Client: The target is a bacterial DUF4375 domain-containing protein, or possibly one domain of it. Its sequence is: MQLIEIEPYFWELYEDSENIYLNVCINMSAVSWAKTICLDKQTIQQYQTQGKGFIDDLAKRIESSQFRKDYERFYSFPDASAEQKEGMLLAFNEYRAKQNLSHLT

The starting design is an 80-residue minibinder: SARQEVVKLLLYALRLGEFPEKRKENIQNIVDEFRLFSKEQQAMFRYNVKEEIPFFKKNGVPSQNVIEFLEELLKVLLKQ

Where does it sit?

Consultant: Across two neighboring target surfaces. One is helical and includes K85, L89, F92, N93 and R96. The other is made of strands and loops, including Y9, E12, C25 and the stretch from M28 to W33. The binder's first helix spans both, its second reaches target R96, and its third lies against the stretch around target V31. All the structures and outcomes we discuss are computed predictions, plausible but not verified by measurement.

Client: The first mutant is L to F at position 16, in helix 1, where the leucine rests against target L89. Does it enhance binding?

Consultant: No, predicted binding falls sharply, and the binder has no reliable placement. The larger, rigid ring probably fits poorly beside target L89. The starting design remains the parent, meaning the best design so far, on which each mutant is built and against which it is judged.

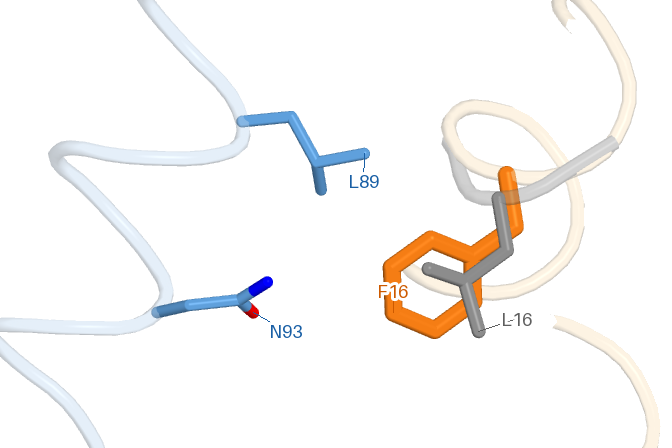
L to F at position 16 beside target L89 and N93, with the old side chain gray, the new one orange and target residues blue. Each close-up shows one of several predicted models, with close polar atoms joined by dashes; the description keeps to bonds found in a majority of the models.

Client: Binder E52, in helix 3, contacts target V31 and S32 and hydrogen-bonds to the S32 backbone. Does E to S at position 52 improve recognition?

Consultant: Yes, modelled recognition improves, and this mutant becomes the parent. Serine only grazes target A30 and V31, and binder E51 leaves A30. However, binder L14 now meets target W33, and binder F56 meets target V31. Removing a long, charged side chain may let these hydrophobic groups settle together.

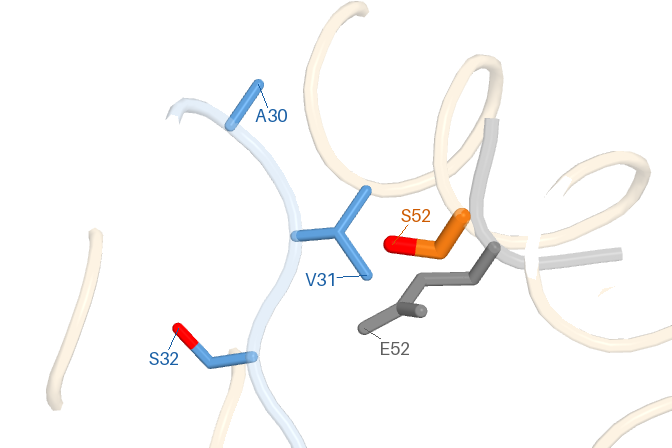
E to S at position 52, with target A30, V31 and S32.

Client: Take E to D at position 33, in helix 2, with N to I at position 48, in helix 3. The glutamate forms a salt bridge with target R96, and the asparagine touches target A30. Is the effect on affinity positive, negative or null?

Consultant: Negative, by prediction. Aspartate keeps the bridge and binder Y12 gains a hydrogen bond to target R96, but isoleucine hardly reaches A30. Binder Y47 also loses A30, and binder N59 loses its hydrogen bond to target K69. Helix 3 may sit less snugly, though neither swap can be blamed alone.

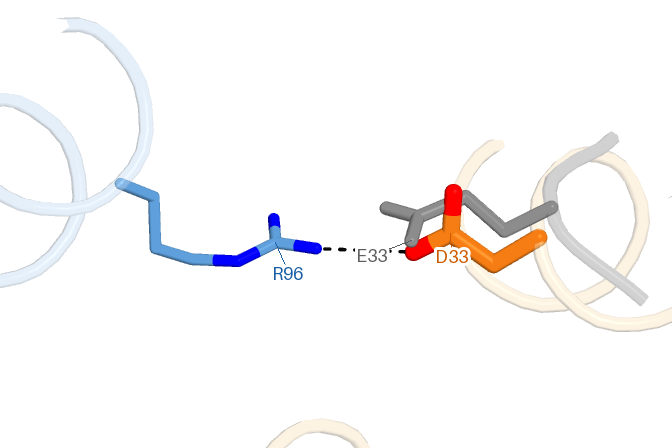
E to D at position 33, with target R96.

Client: Binder R15, in helix 1, forms a salt bridge with target E12, hydrogen-bonds to target Y14 and lies against target F92. Does R to D at position 15 enhance binding?

Consultant: No, it greatly reduces predicted binding, and no convincing complex emerges. Aspartate is much shorter and would bring negative charge toward target E12, probably replacing attraction with repulsion.

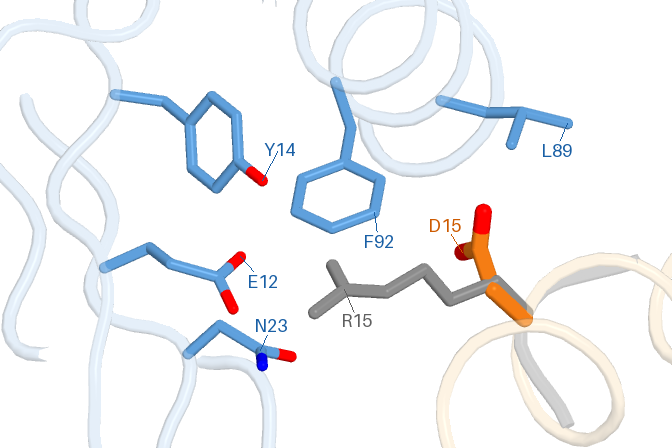
R to D at position 15, overlaid on the parent's pose, with target E12, Y14 and F92.

Client: What about R to G at position 15 with Y to M at position 47? That replaces the same arginine and a helix 3 tyrosine touching target A30. Does recognition improve?

Consultant: No, computed recognition is far worse, and the binder's position becomes uncertain. Glycine offers none of arginine's side-chain contacts and tends to destabilize helices, although losing the tyrosine may contribute too.

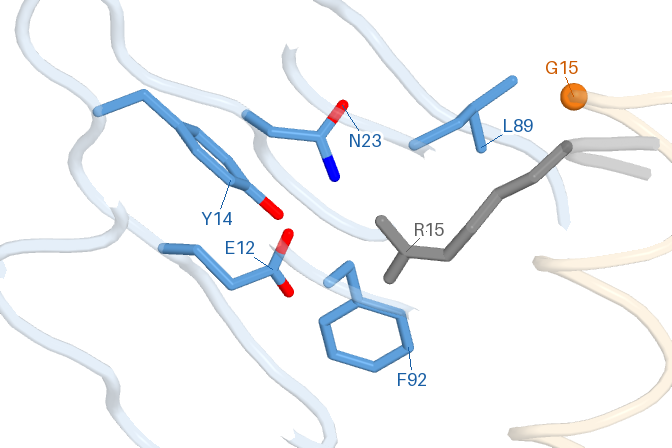
R to G at position 15, with target E12, Y14 and F92.

Client: Now L to I at position 11 with R to M at position 15. The helix 1 leucine touches target C25 and S32, while the arginine holds target E12, Y14 and F92. Which way does affinity move?

Consultant: Down, in the prediction. Isoleucine keeps leucine's partners and adds target W33, while methionine lies against target L89 and F92. Despite gains elsewhere, the salt bridge to target E12 and hydrogen bond to target Y14 are gone. Methionine plausibly mimics arginine's greasy stem but not its charged tip, though the two swaps aren't separated.

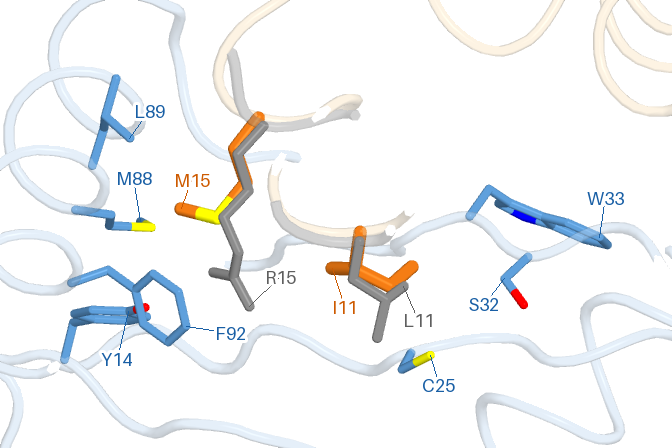
R to M at position 15 and L to I at position 11, with target C25, S32, W33, L89 and F92.

Client: Binder Y12, in helix 1, leans on target F92 and R96 and hydrogen-bonds to N93. Binder F55, in helix 3, covers target M28, V31 and W33. Does Y to H at position 12 with F to M at position 55 enhance binding?

Consultant: No, binding is expected to be much weaker, with no dependable arrangement of the pair. Shrinking one aromatic side chain and removing another may loosen both sides of the site at once.

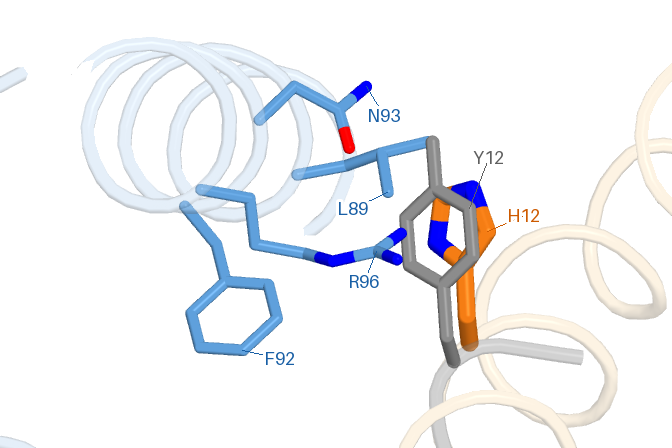
Y to H at position 12, with target F92, N93 and R96.

Client: Binder L9, in helix 1, makes no lasting target contact. Does L to P at position 9 confer improved recognition?

Consultant: No, predicted recognition worsens greatly. The proline and binder F37 touch target L104, and binder Y12 touches target H103, both outside the usual site. Proline lacks the backbone hydrogen a helix needs, so these contacts may reflect distortion.

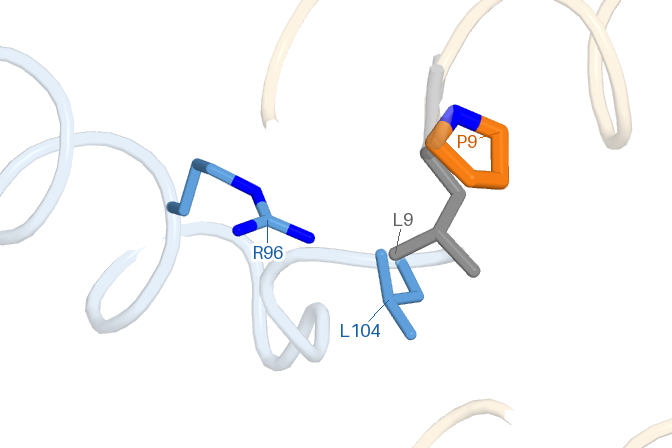
L to P at position 9, with target R96 and L104.

Client: Y to F at position 12 removes just the hydroxyl from the tyrosine that meets target F92, N93 and R96. Is the effect positive, negative or null?

Consultant: Negative for modelled affinity. The ring still contacts target F92 and R96, but the hydrogen bond to N93 disappears. A new one from binder E5 to target Y9 apparently doesn't compensate, which suggests the hydroxyl itself matters.

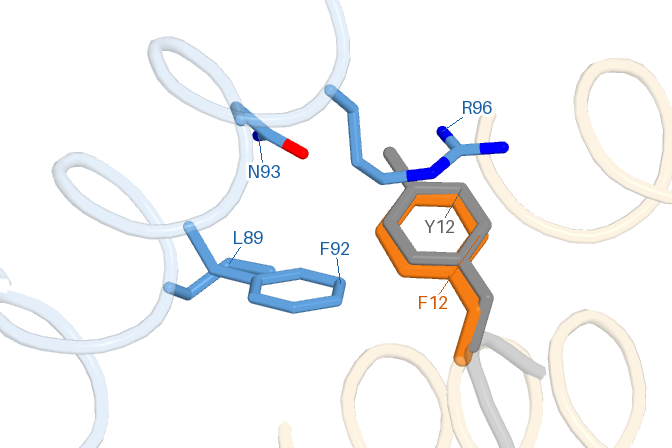
Y to F at position 12, with target F92, N93 and R96.

Client: Consider Y to T at position 12 with V to F at position 61, replacing that tyrosine and a loop valine that skims target W33. Is binding enhanced?

Consultant: No, computed binding drops steeply. Phenylalanine rests on target W33, but threonine loses the tyrosine's partners and only brushes target L89. Binder R15 also loses target Y14 and F92, and binder K8 loses target Y9. The missing ring may help seat all of helix 1, though the loop swap could share responsibility.

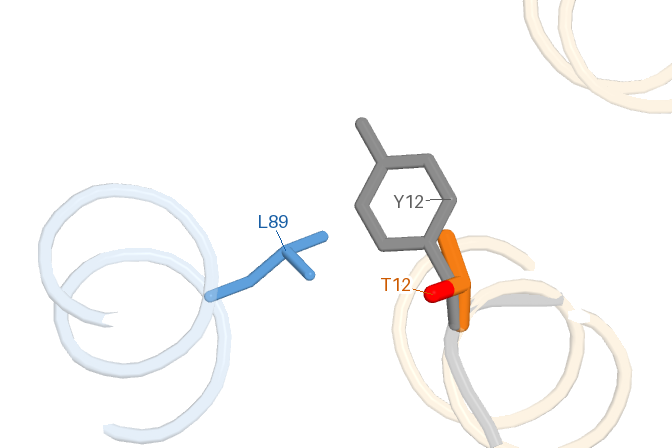
Y to T at position 12 near target L89, with the parent overlaid on the mutant's pose.

Client: Does Y to Q at position 12 with E to D at position 33 improve recognition? Both original residues contact target R96, and the tyrosine also meets F92 and N93.

Consultant: No, recognition is predicted to be far poorer, and the binder finds no clear seat. Glutamine can form hydrogen bonds but lacks a broad aromatic face, which may be the problem. The aspartate's share is unresolved.

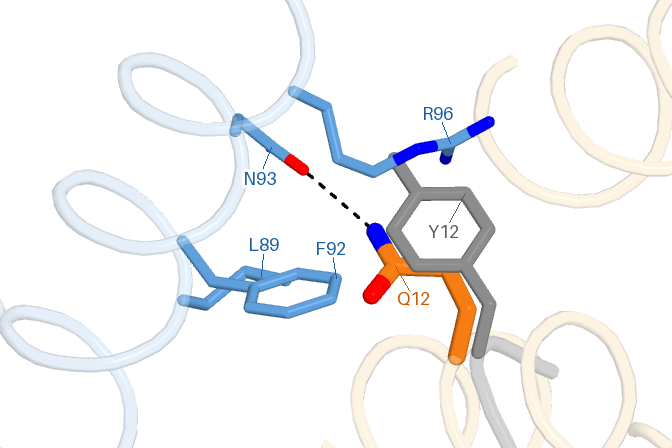
Y to Q at position 12, with target F92, N93 and R96.

Client: R to Y at position 15 puts a ring where arginine meets target E12, Y14 and F92. What is the effect on affinity?

Consultant: Strongly negative, as modelled, with no trustworthy bound structure. Tyrosine might seem a good partner for target F92, but it cannot form the salt bridge, and it is probably too rigid to follow arginine's path.

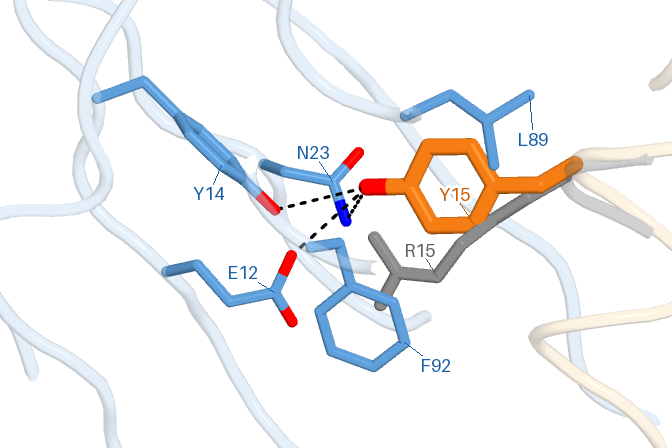
R to Y at position 15, with target E12, Y14 and F92.

Client: Binder F19, in the loop after helix 1, lies across target K85, E86 and L89. Does F to L at position 19 enhance binding?

Consultant: No, it reduces predicted binding. Leucine retains target E86 and L89 but loses K85. Even charged residues offer hydrocarbon stems, and the wider ring likely covers them better.

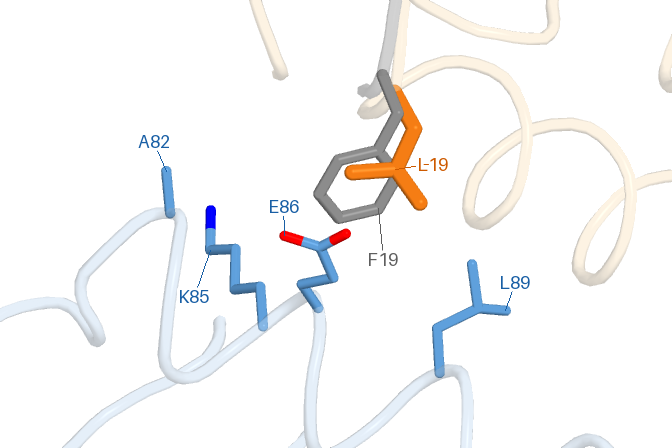
F to L at position 19, with target K85, E86 and L89.

Client: Binder E51, in helix 3, makes only glancing contact with target V31. Does E to F at position 51 improve recognition?

Consultant: No, computed recognition is essentially unaffected, so the parent stays. The ring does settle against target V31, and the contacts don't explain why that brings no benefit.

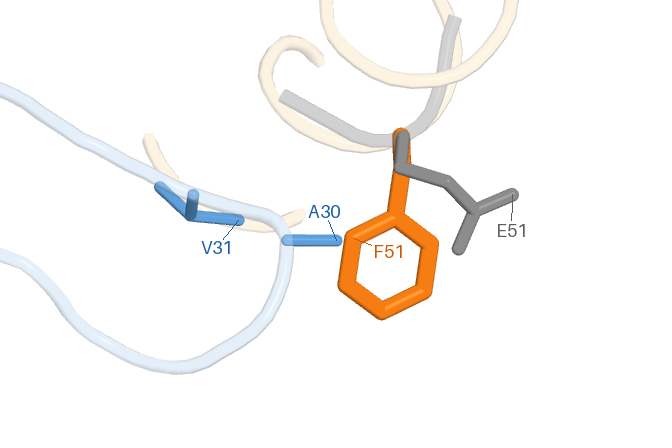
E to F at position 51, with target A30 and V31.

Client: In helix 1, binder L10 grazes target A30 and S32, and binder L11 sits against target C25 and S32. Is L to I at position 10 with L to Q at position 11 positive, negative or null?

Consultant: About null for predicted affinity, so neither is kept. Isoleucine brushes target S32. Glutamine contacts target Y9 and C25 and hydrogen-bonds to N27 and the Y9 backbone. Elsewhere, binder L14 and P62 gain contacts, while binder R15 loses its bond to target Y14 and binder N48 leaves target A30. Gains and losses may cancel.

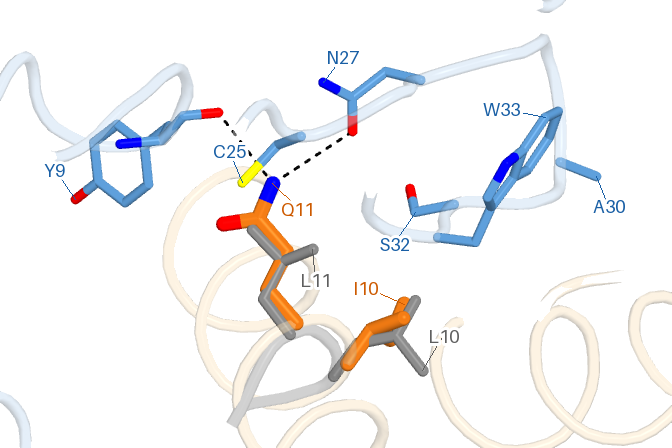
L to Q at position 11 and L to I at position 10, with target Y9, C25, N27 and S32.

Client: Does L to W at position 16, replacing the leucine against target L89, enhance binding?

Consultant: No, modelled binding is much weaker. Tryptophan touches target L89 and N93, and other helix 1 residues add contacts, but binder F19 loses target K85. As with phenylalanine here, a bulky ring probably disturbs a fit that suits leucine.

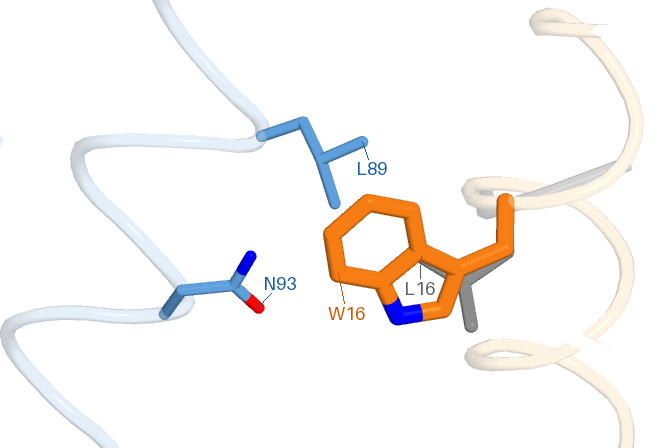
L to W at position 16, with target L89 and N93.

Client: F to I at position 55 replaces the ring covering target M28, V31 and W33. Does recognition improve?

Consultant: No, it is expected to worsen. Isoleucine keeps only target V31. Binder S52 also settles against that valine, but binder N48 loses target A30. The shorter, branched side chain seems unable to span this hydrophobic patch.

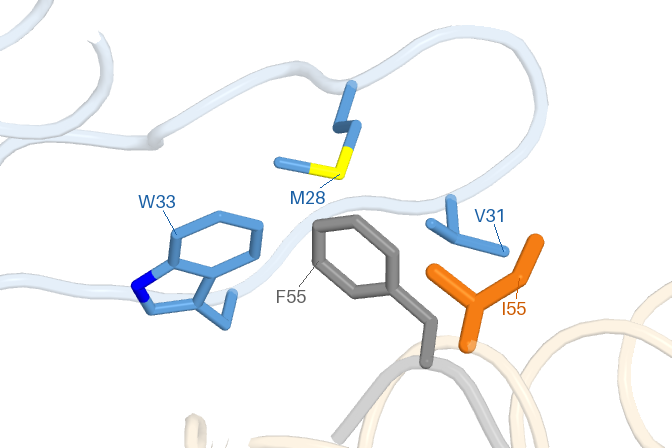
F to I at position 55, with target M28, V31 and W33.

Client: Binder P62 lies in a loop and has no consistent target contact. Is the effect of P to V at position 62 positive, negative or null?

Consultant: Strongly positive for predicted affinity, and this becomes the parent. Valine just brushes target W33, and binder E5 gains a hydrogen bond to target Y9. That bond also appears in poorer mutants, so the contacts explain little. Releasing proline's backbone constraint may let the loop adopt a better shape.

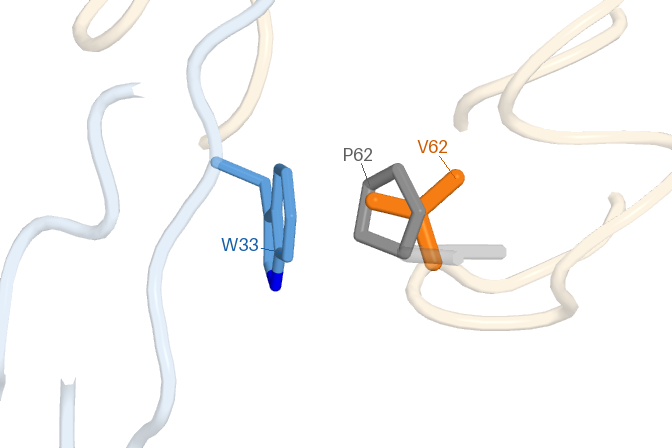
P to V at position 62, with target W33.

Client: In helix 1, binder K8 touches target Y9 and binder L14 touches target W33. Does K to A at position 8 with L to Q at position 14 enhance binding?

Consultant: Yes, it enhances predicted binding, and both swaps are kept. Alanine still meets target Y9, although binder E5 loses its bond there. Glutamine keeps target W33 and adds a hydrogen bond to the target's S32 backbone. That bond is a plausible cause, but neither swap is assessed alone.

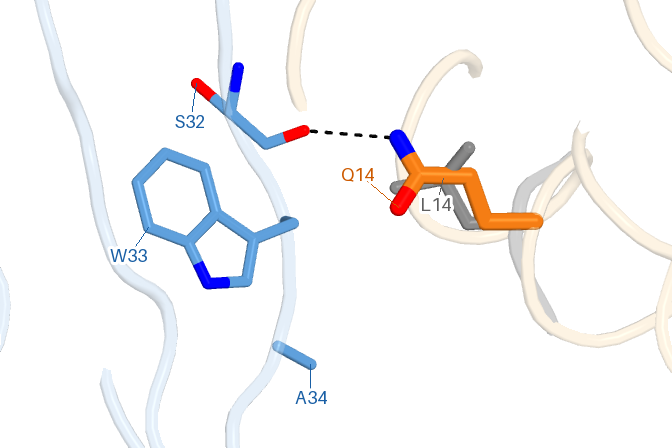
L to Q at position 14, with target S32, W33 and A34.

Client: Which design is best overall?

Consultant: That mutant, which is predicted to be far better than the start and has a confidently modelled interface. It carries K to A at position 8, L to Q at position 14, E to S at position 52 and P to V at position 62. Its sequence is: SARQEVVALLLYAQRLGEFPEKRKENIQNIVDEFRLFSKEQQAMFRYNVKESIPFFKKNGVVSQNVIEFLEELLKVLLKQ

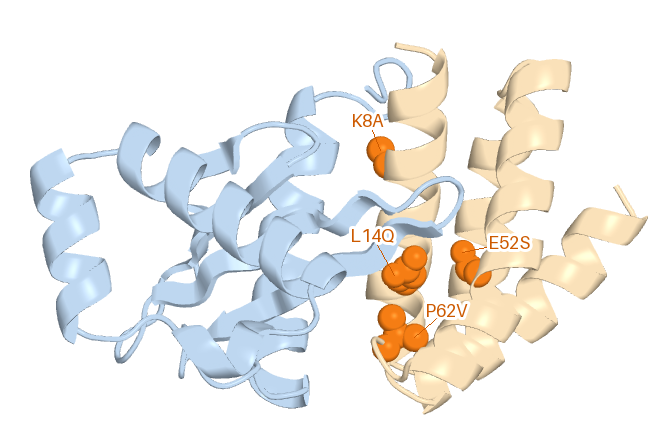
The final complex, with the target pale blue, the binder pale orange and side chains that differ from the start as orange spheres.

Client: So what does this target want from a binder?

Consultant: The predictions favor a first helix with tyrosine at 12, offering a ring to target F92 and R96 and a hydroxyl to N93. They favor arginine at 15, to pair with target E12 and Y14, and a compact leucine at 16 against target L89. Phenylalanine does better than the smaller aliphatic replacements at binder position 19, over the target's helix, and at 55, over target M28, V31 and W33.

Around that core, they favor a small serine at binder position 52, valine over proline at 62, and alanine at 8 together with a glutamine at 14 that reaches the target's backbone. Binder position 51 appears tolerant, as do 10 and 11 when swapped together to isoleucine and glutamine. The predictions argue against losing the positive charge at 15, trimming the tyrosine at 12, putting aromatic bulk at 16, or placing proline within the first helix.